Engineer: A phenylalanine on a target helix touches both a strand and a helix of the starting binder, a 75-residue minibinder. The target is a TnsA endonuclease N-terminal domain-containing protein from Alteromonadales.

Its sequence is: MKGKTKTAKHRSKFTINFYSHLNKCHMWCESFLEMNYALTLEFDESVKSYCTQPEYFSVYGKRYTPDFLIEYKSGYSDYVEVKHTHFIDDDFFSLHHLRKEVIYQHNRHELMLVSELDLDSKIISNYELLRPYKQIDVEPITPLLVKLPRKLTLKRLEFYISKHSNGTRAHAWALVAHQFFDFDARFNLGPDTLLMRRLG

The starting binder, our first working design, is: MSEERRRDIAMIEKLISLLEKGKVKEFVKEHNDYFGGKPIPGYLFTIDPDADDFDDLLIFEFITFLKNQLRRWRN

Predicted complex (target, then binder):
């Protein structure tokens, strides 16, 4: 496959707006890879907040804006460049290392590189399935969690919530989306998925 | 499921079929006509209405995204 001028022009005119539940605001991405990475941040327990298109840096007289800035709950922050391996060559790596050095000298933060090889398509699909449930307020039903076993299937959780509260099966999915339970996201999320209740 | 949800699912299936056949100009027109004033829930895409070709990577990424939305909406 070989794109022409139109392929490059199309990519510059393609944007995705989505609501970030973690940041409580709308975010803009310019590629599916950036969107998928943002989705992983939404489900990363270590992340406090993030933004796209943070401040720019001058790298030998040229303006560079990283794709992401991540603030961790620990208080550390990292910048991220997101690039599909199709667009990574020796010139890109040379430039990336230069950018990494400039950013580190400026504020002691790392510039990470993320590609499609770092993202599991099954995990992304499961997070897309869970993402809408983040909007559901689960605080009214969290007191029920202390009575649950530490391991149970999603179907069992759905049954328990619907039987012991005014909640619906959607509230069970919302508890998973809000990270009250761990599960193996490498496999399709469904009724038989084993959930492990988080202790924190 | 609502009749609106059924229509949205049918449109997404049509969009996937157009991309699988490489009919990018038709995909852009159908997407923008149907979704240009109402976003796919949780997303707002802006696609250049003059786009008439995508590289194979972009076609694959679009199809993957649309299939994820179908899974989400059918659940």

Analyst: Every complex here is a model, and every binding outcome is a prediction drawn from it, not a measurement.

Engineer: True or false: F to L at binder position 54, with E to L at 61, strengthens binding.

Analyst: False; predicted binding gets much weaker. Binder E61, on helix 3, rests against that phenylalanine, target F32, while loop residue F54 has no steady target contact. Leucine might seem to suit an aromatic neighbor, but the mutant has no reliable pose, so contacts cannot explain the loss.

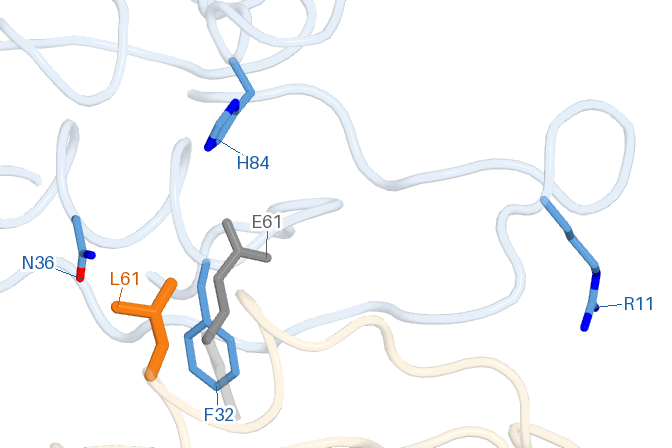
E to L at 61 near target F32, N36 and H84, with the old side chain gray, the new one orange and target residues blue. Here and below, any dashes link polar atoms that lie close in one sampled model; the text goes by what most predictions agree on, which may be fewer bonds.

Engineer: How would L to E at 57, with N to V at 75, change engagement with the target?

Analyst: It weakens predicted engagement. Binder L57 on helix 3 lies against target H84, and the terminal N75 against target L129. The mutant's placement is uncertain. A charge replacing a nonpolar contact could be responsible, as could losing the polar amide.

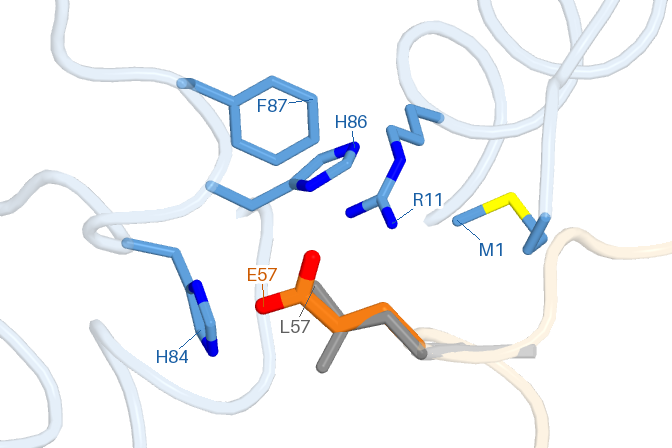
L to E at 57, overlaid on the earlier pose, near target H84, H86 and F87.

Engineer: Does D to N at 56, with L to P at 57, help or hurt?

Analyst: It hurts, by prediction, and leaves no dependable pose. Both positions are in helix 3, where D56 makes no lasting target contact. Proline may distort the helix and sacrifice leucine's contact with target H84, though its effect is not isolated.

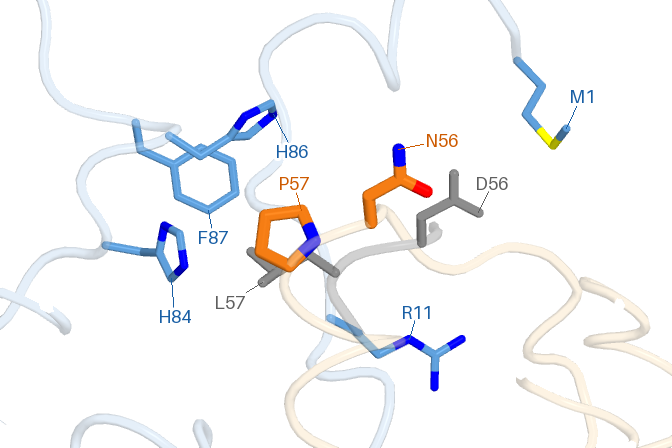
L to P at 57 and D to N at 56, with target H84, H86 and F87.

Engineer: Is L to H at 58, with Q to H at 69, a neutral change?

Analyst: No, it's predicted to be highly detrimental. On helix 3, binder L58 touches target F32 and Q69 hydrogen-bonds to target E128. Histidine is more polar than leucine and shaped differently from glutamine, so either contact might suffer, but the mutant cannot be placed with confidence.

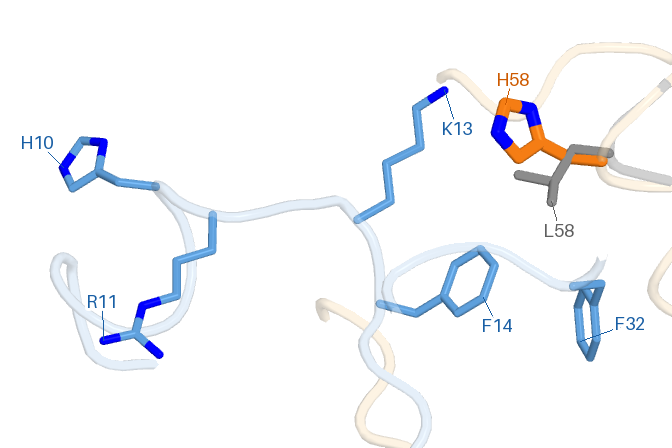
L to H at 58, with target K13, F14 and F32.

Engineer: Does the mutant with F to H at 54 and R to L at 71 bind more tightly than the working design?

Analyst: No; computed binding is far weaker, with no settled pose. Binder R71, on helix 3, hydrogen-bonds to target S125, including its backbone, and to N126. A leucine side chain cannot make those bonds, although the substitution at 54 may matter too.

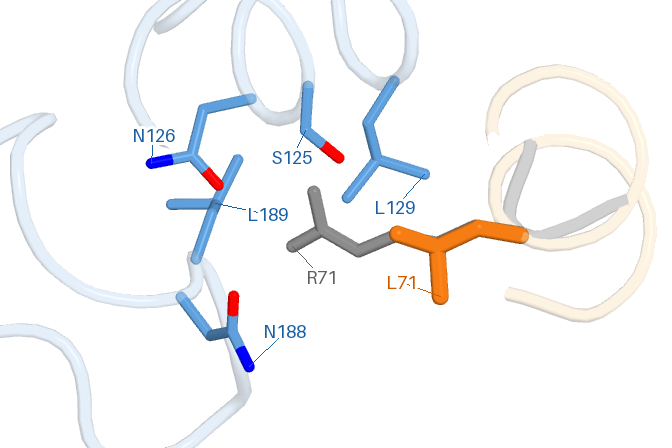
R to L at 71, overlaid on the earlier pose, near target S125, N126 and L129.

Engineer: Can you tell me whether F to E at 45, with F to N at 65, damages the interface?

Analyst: No, predicted binding holds about level, so the working design stays. Binder F45, on the strand, contacts target F14, I16 and F32. E45 instead lies against target N17 and W28 and pairs its backbone with T15. On helix 3, N65 keeps the contact with target F32 but loses M35.

Elsewhere, binder Y43 loses target F18, M35 and its bond to E128, while binder G42, L44 and R71 gain contacts with target N17, F14 and L129, respectively. The gains and losses may cancel.

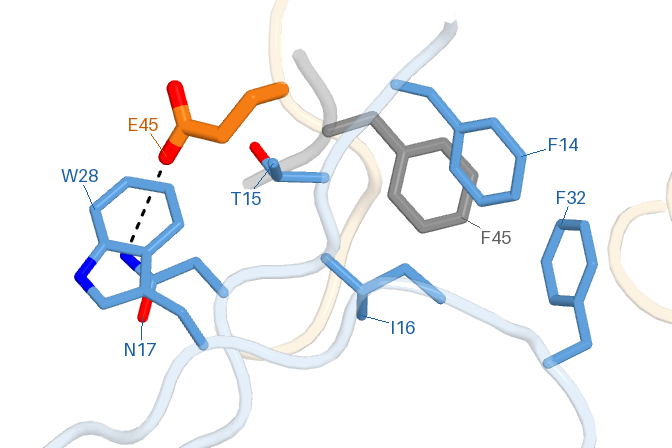
F to E at 45, with target F14, T15, I16, N17, W28 and F32.

Engineer: True or false: I to Y at 47, with F to L at 62, strengthens binding.

Analyst: False; modelled binding gets weaker. Binder I47, on the strand, only grazes target K13 and F14, whereas F62 on helix 3 sits against target F14 and F32. Leucine may fill that aromatic patch less well, or tyrosine may crowd the strand. No trustworthy pose settles it.

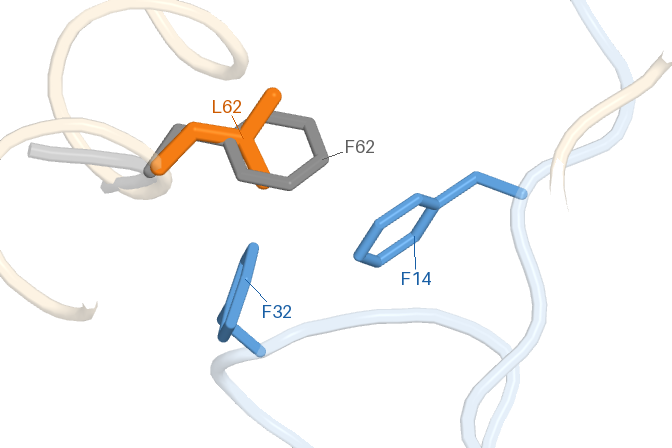
F to L at 62, with target F14 and F32.

Engineer: How would I to K at 47, with F to V at 54, change engagement?

Analyst: It greatly weakens predicted engagement. Neither original residue has much target contact and the mutant's pose is unresolved, so the interface offers little explanation. These nonpolar side chains might support the binder's own fold.

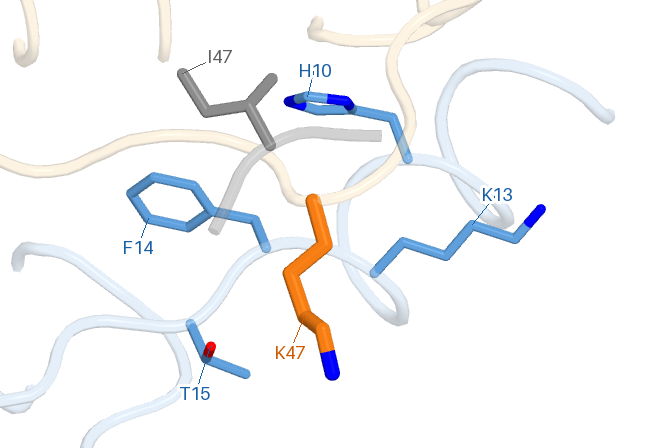
I to K at 47, overlaid on the earlier pose, near target K13, F14 and T15.

Engineer: Does L to S at 57, with R to K at 71, help or hurt?

Analyst: It hurts predicted binding badly. Serine offers target H84 less surface than leucine does. Lysine keeps the charge but lacks arginine's branched tip, which suits bonding to both target S125 and N126. Without a reliable pose, both explanations remain inferences.

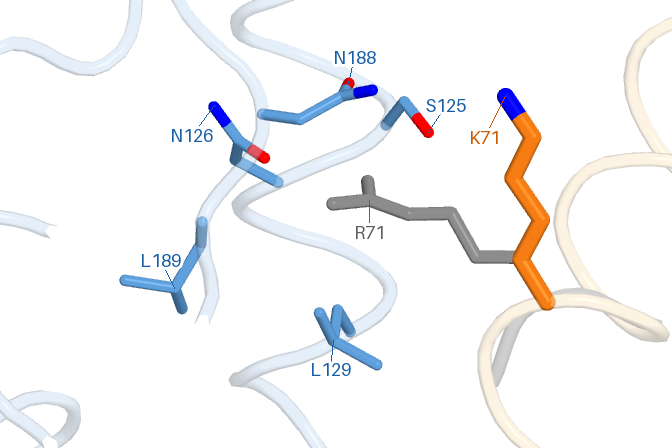
R to K at 71, overlaid on the earlier pose, near target S125, N126 and L129.

Engineer: Is F to V at 45, with T to G at 46, neutral for binding?

Analyst: No, it's predicted to be highly beneficial, and this mutant becomes the working design. V45 only brushes target F14 and T15, giving up phenylalanine's packing, while G46 keeps threonine's backbone bond to target T15. Binder G42 gains a backbone hydrogen bond to target R131, R71 reaches target L129, and N75 bonds to target Y133.

Valine is smaller and favors strands, so it may let the binder seat better, but this pair alone cannot assign the credit.

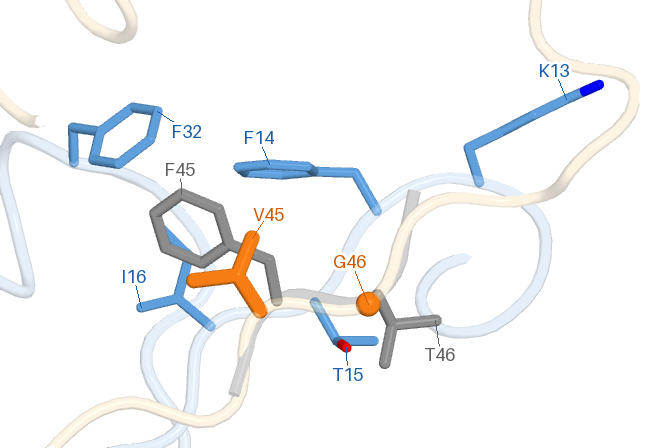
F to V at 45 and T to G at 46, with target F14, T15, I16 and F32.

Engineer: Does L to K at 58, with F to G at 62, give tighter binding than this working design?

Analyst: No; expected binding is far weaker, and no clear pose emerges. Both original side chains touch target F32, and F62 also meets target F14. Lysine brings charge to a nonpolar patch, while glycine removes the ring and may loosen helix 3.

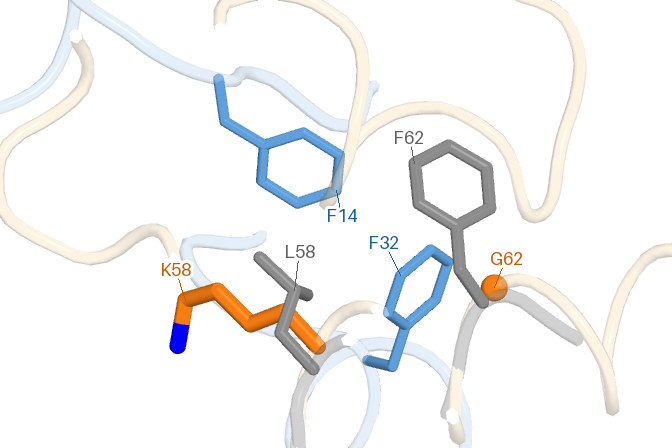
L to K at 58 and F to G at 62, overlaid on the earlier pose, near target F14 and F32.

Engineer: Does Y to Q at 43, with F to L at 62, damage the interface?

Analyst: Yes, predicted binding suffers greatly. Binder Y43, in a loop, nestles against target F18, M35, E128 and R131 and hydrogen-bonds to E128. Q43 merely skims target N17. L62 keeps target F32 but loses F14, and binder G42 loses its bond to target R131. New contacts from binder D53 and F54 to target K13 apparently cannot make up for the two rings.

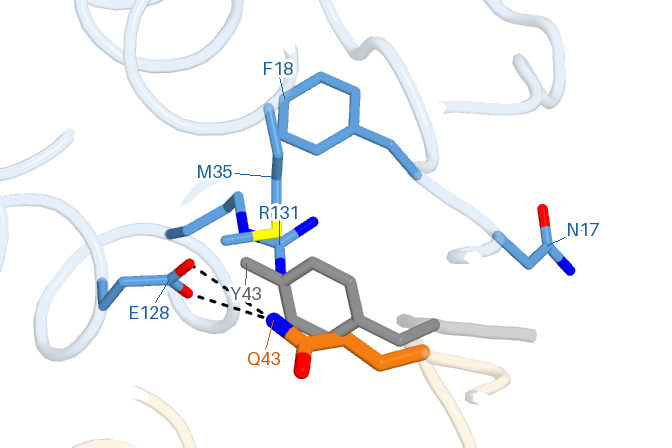
Y to Q at 43, with target N17, F18, M35, E128 and R131.

Engineer: True or false: Y to M at 43, with Q to E at 69, strengthens binding.

Analyst: False; computed binding gets weaker. M43 still touches target F18, M35 and R131 but loses E128. Q69 has only a faint contact with target E128, and E69 puts a like charge beside it. Binder R72 also loses that glutamate, although D53 and F54 again pick up target K13. Repulsion and the missing hydrogen bond could both contribute.

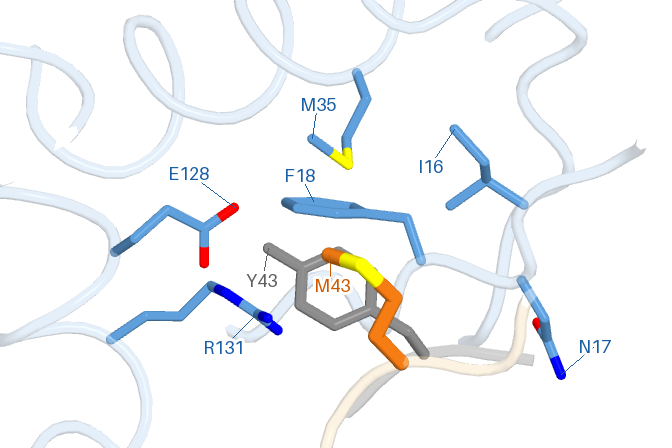
Y to M at 43, with target F18, M35, E128 and R131.

Engineer: How would D to N at 48, with F to W at 62, change engagement?

Analyst: It sharply weakens modelled engagement, leaving the pose uncertain. Binder D48, in a loop, touches target S12 and K13 and pairs with the K13 backbone. Asparagine removes a negative charge beside that lysine, and tryptophan may be too bulky against target F14 and F32.

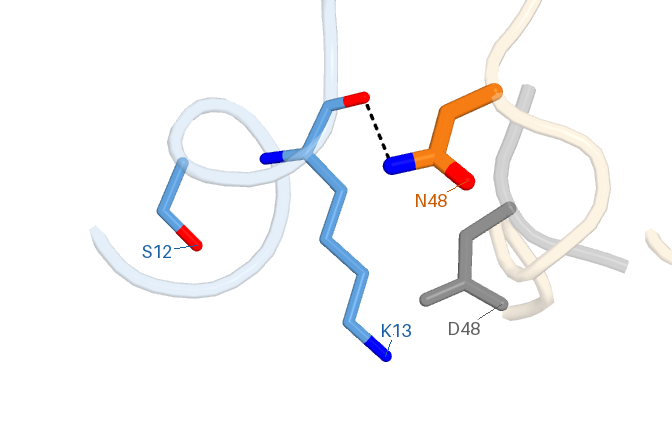
D to N at 48, with target S12 and K13.

Engineer: Does F to H at 62, with N to S at 68, help or hurt?

Analyst: It hurts a great deal in the prediction. Binder N68, on helix 3, hydrogen-bonds to target S125 and touches E128. Serine may be too short for that, and histidine too polar for target F14 and F32, but there is no dependable pose to check.

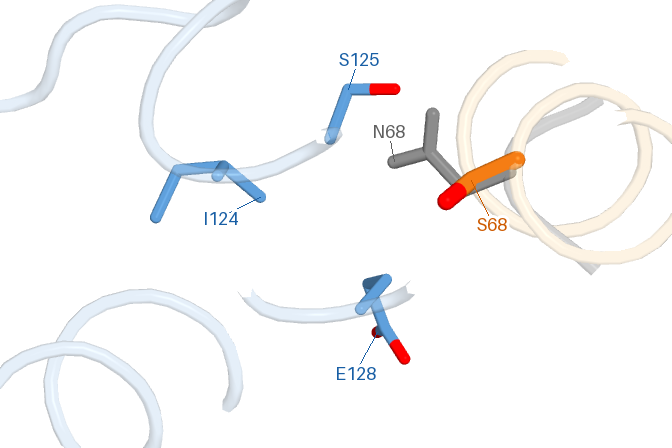
N to S at 68, overlaid on the earlier pose, near target I124, S125 and E128.

Engineer: Is G to T at 46, with R to V at 72, a neutral change?

Analyst: No, it's predicted to be beneficial, and both substitutions are carried forward. Binder R72, on helix 3, touches target E128, L129 and P132 but sits close to the positive R131. V72 keeps E128 and L129 without that charge, plausibly relieving repulsion. T46 retains the backbone bond to target T15 and may steady the strand. Binder Y43 gains target I16, while G42 loses its bond to target R131.

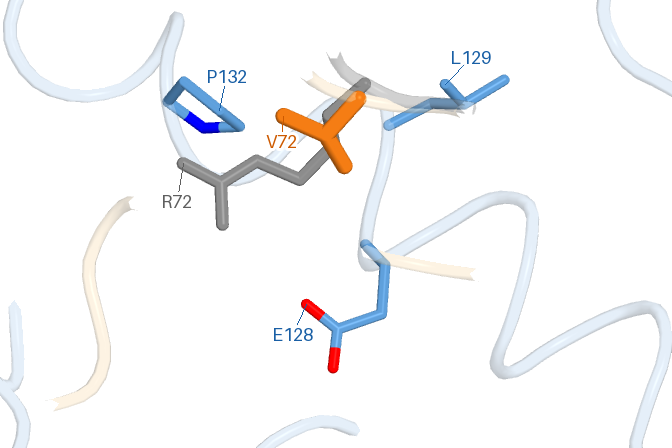
R to V at 72, with target E128, L129 and P132.

Engineer: Which design ranks best overall?

Analyst: That working design, whose sequence is: MSEERRRDIAMIEKLISLLEKGKVKEFVKEHNDYFGGKPIPGYLVTIDPDADDFDDLLIFEFITFLKNQLRVWRN

Its predicted binding is far better than the start's, and its interface is confidently modelled. With threonine restored at 46, it differs only by F to V at 45 and R to V at 72, so the gain does not require glycine.

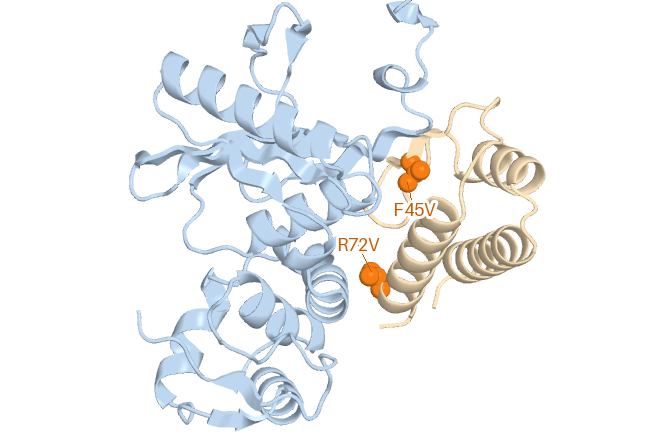
The final complex, with the target pale blue, the binder pale orange and the side chains that differ from the start as orange spheres.

Engineer: What does this target want from a binder?

Analyst: The predictions favor backbone pairing from binder positions 44, 46 and 48 to target N17, T15 and K13, with a compact valine at 45. They favor tyrosine at 43, which both packs against the target and hydrogen-bonds to its E128.

On helix 3, they favor leucine at 57 against target H84, and leucine at 58 with phenylalanine at 62 against target F14 and F32. Binder E61 and F65 also meet F32, though asparagine at 65 is tolerated in one pairing. Farther along, they favor hydrogen bonds from binder N68 and R71 to target S125, an uncharged valine at 72, and N75 bonding to target Y133 and R169.

They disfavor mutants that replace binder Y43, F54, F62 or R71, put polar residues at 57 or 58, or bring an acid near target E128. Because the substitutions come in pairs, each single-position preference remains an inference.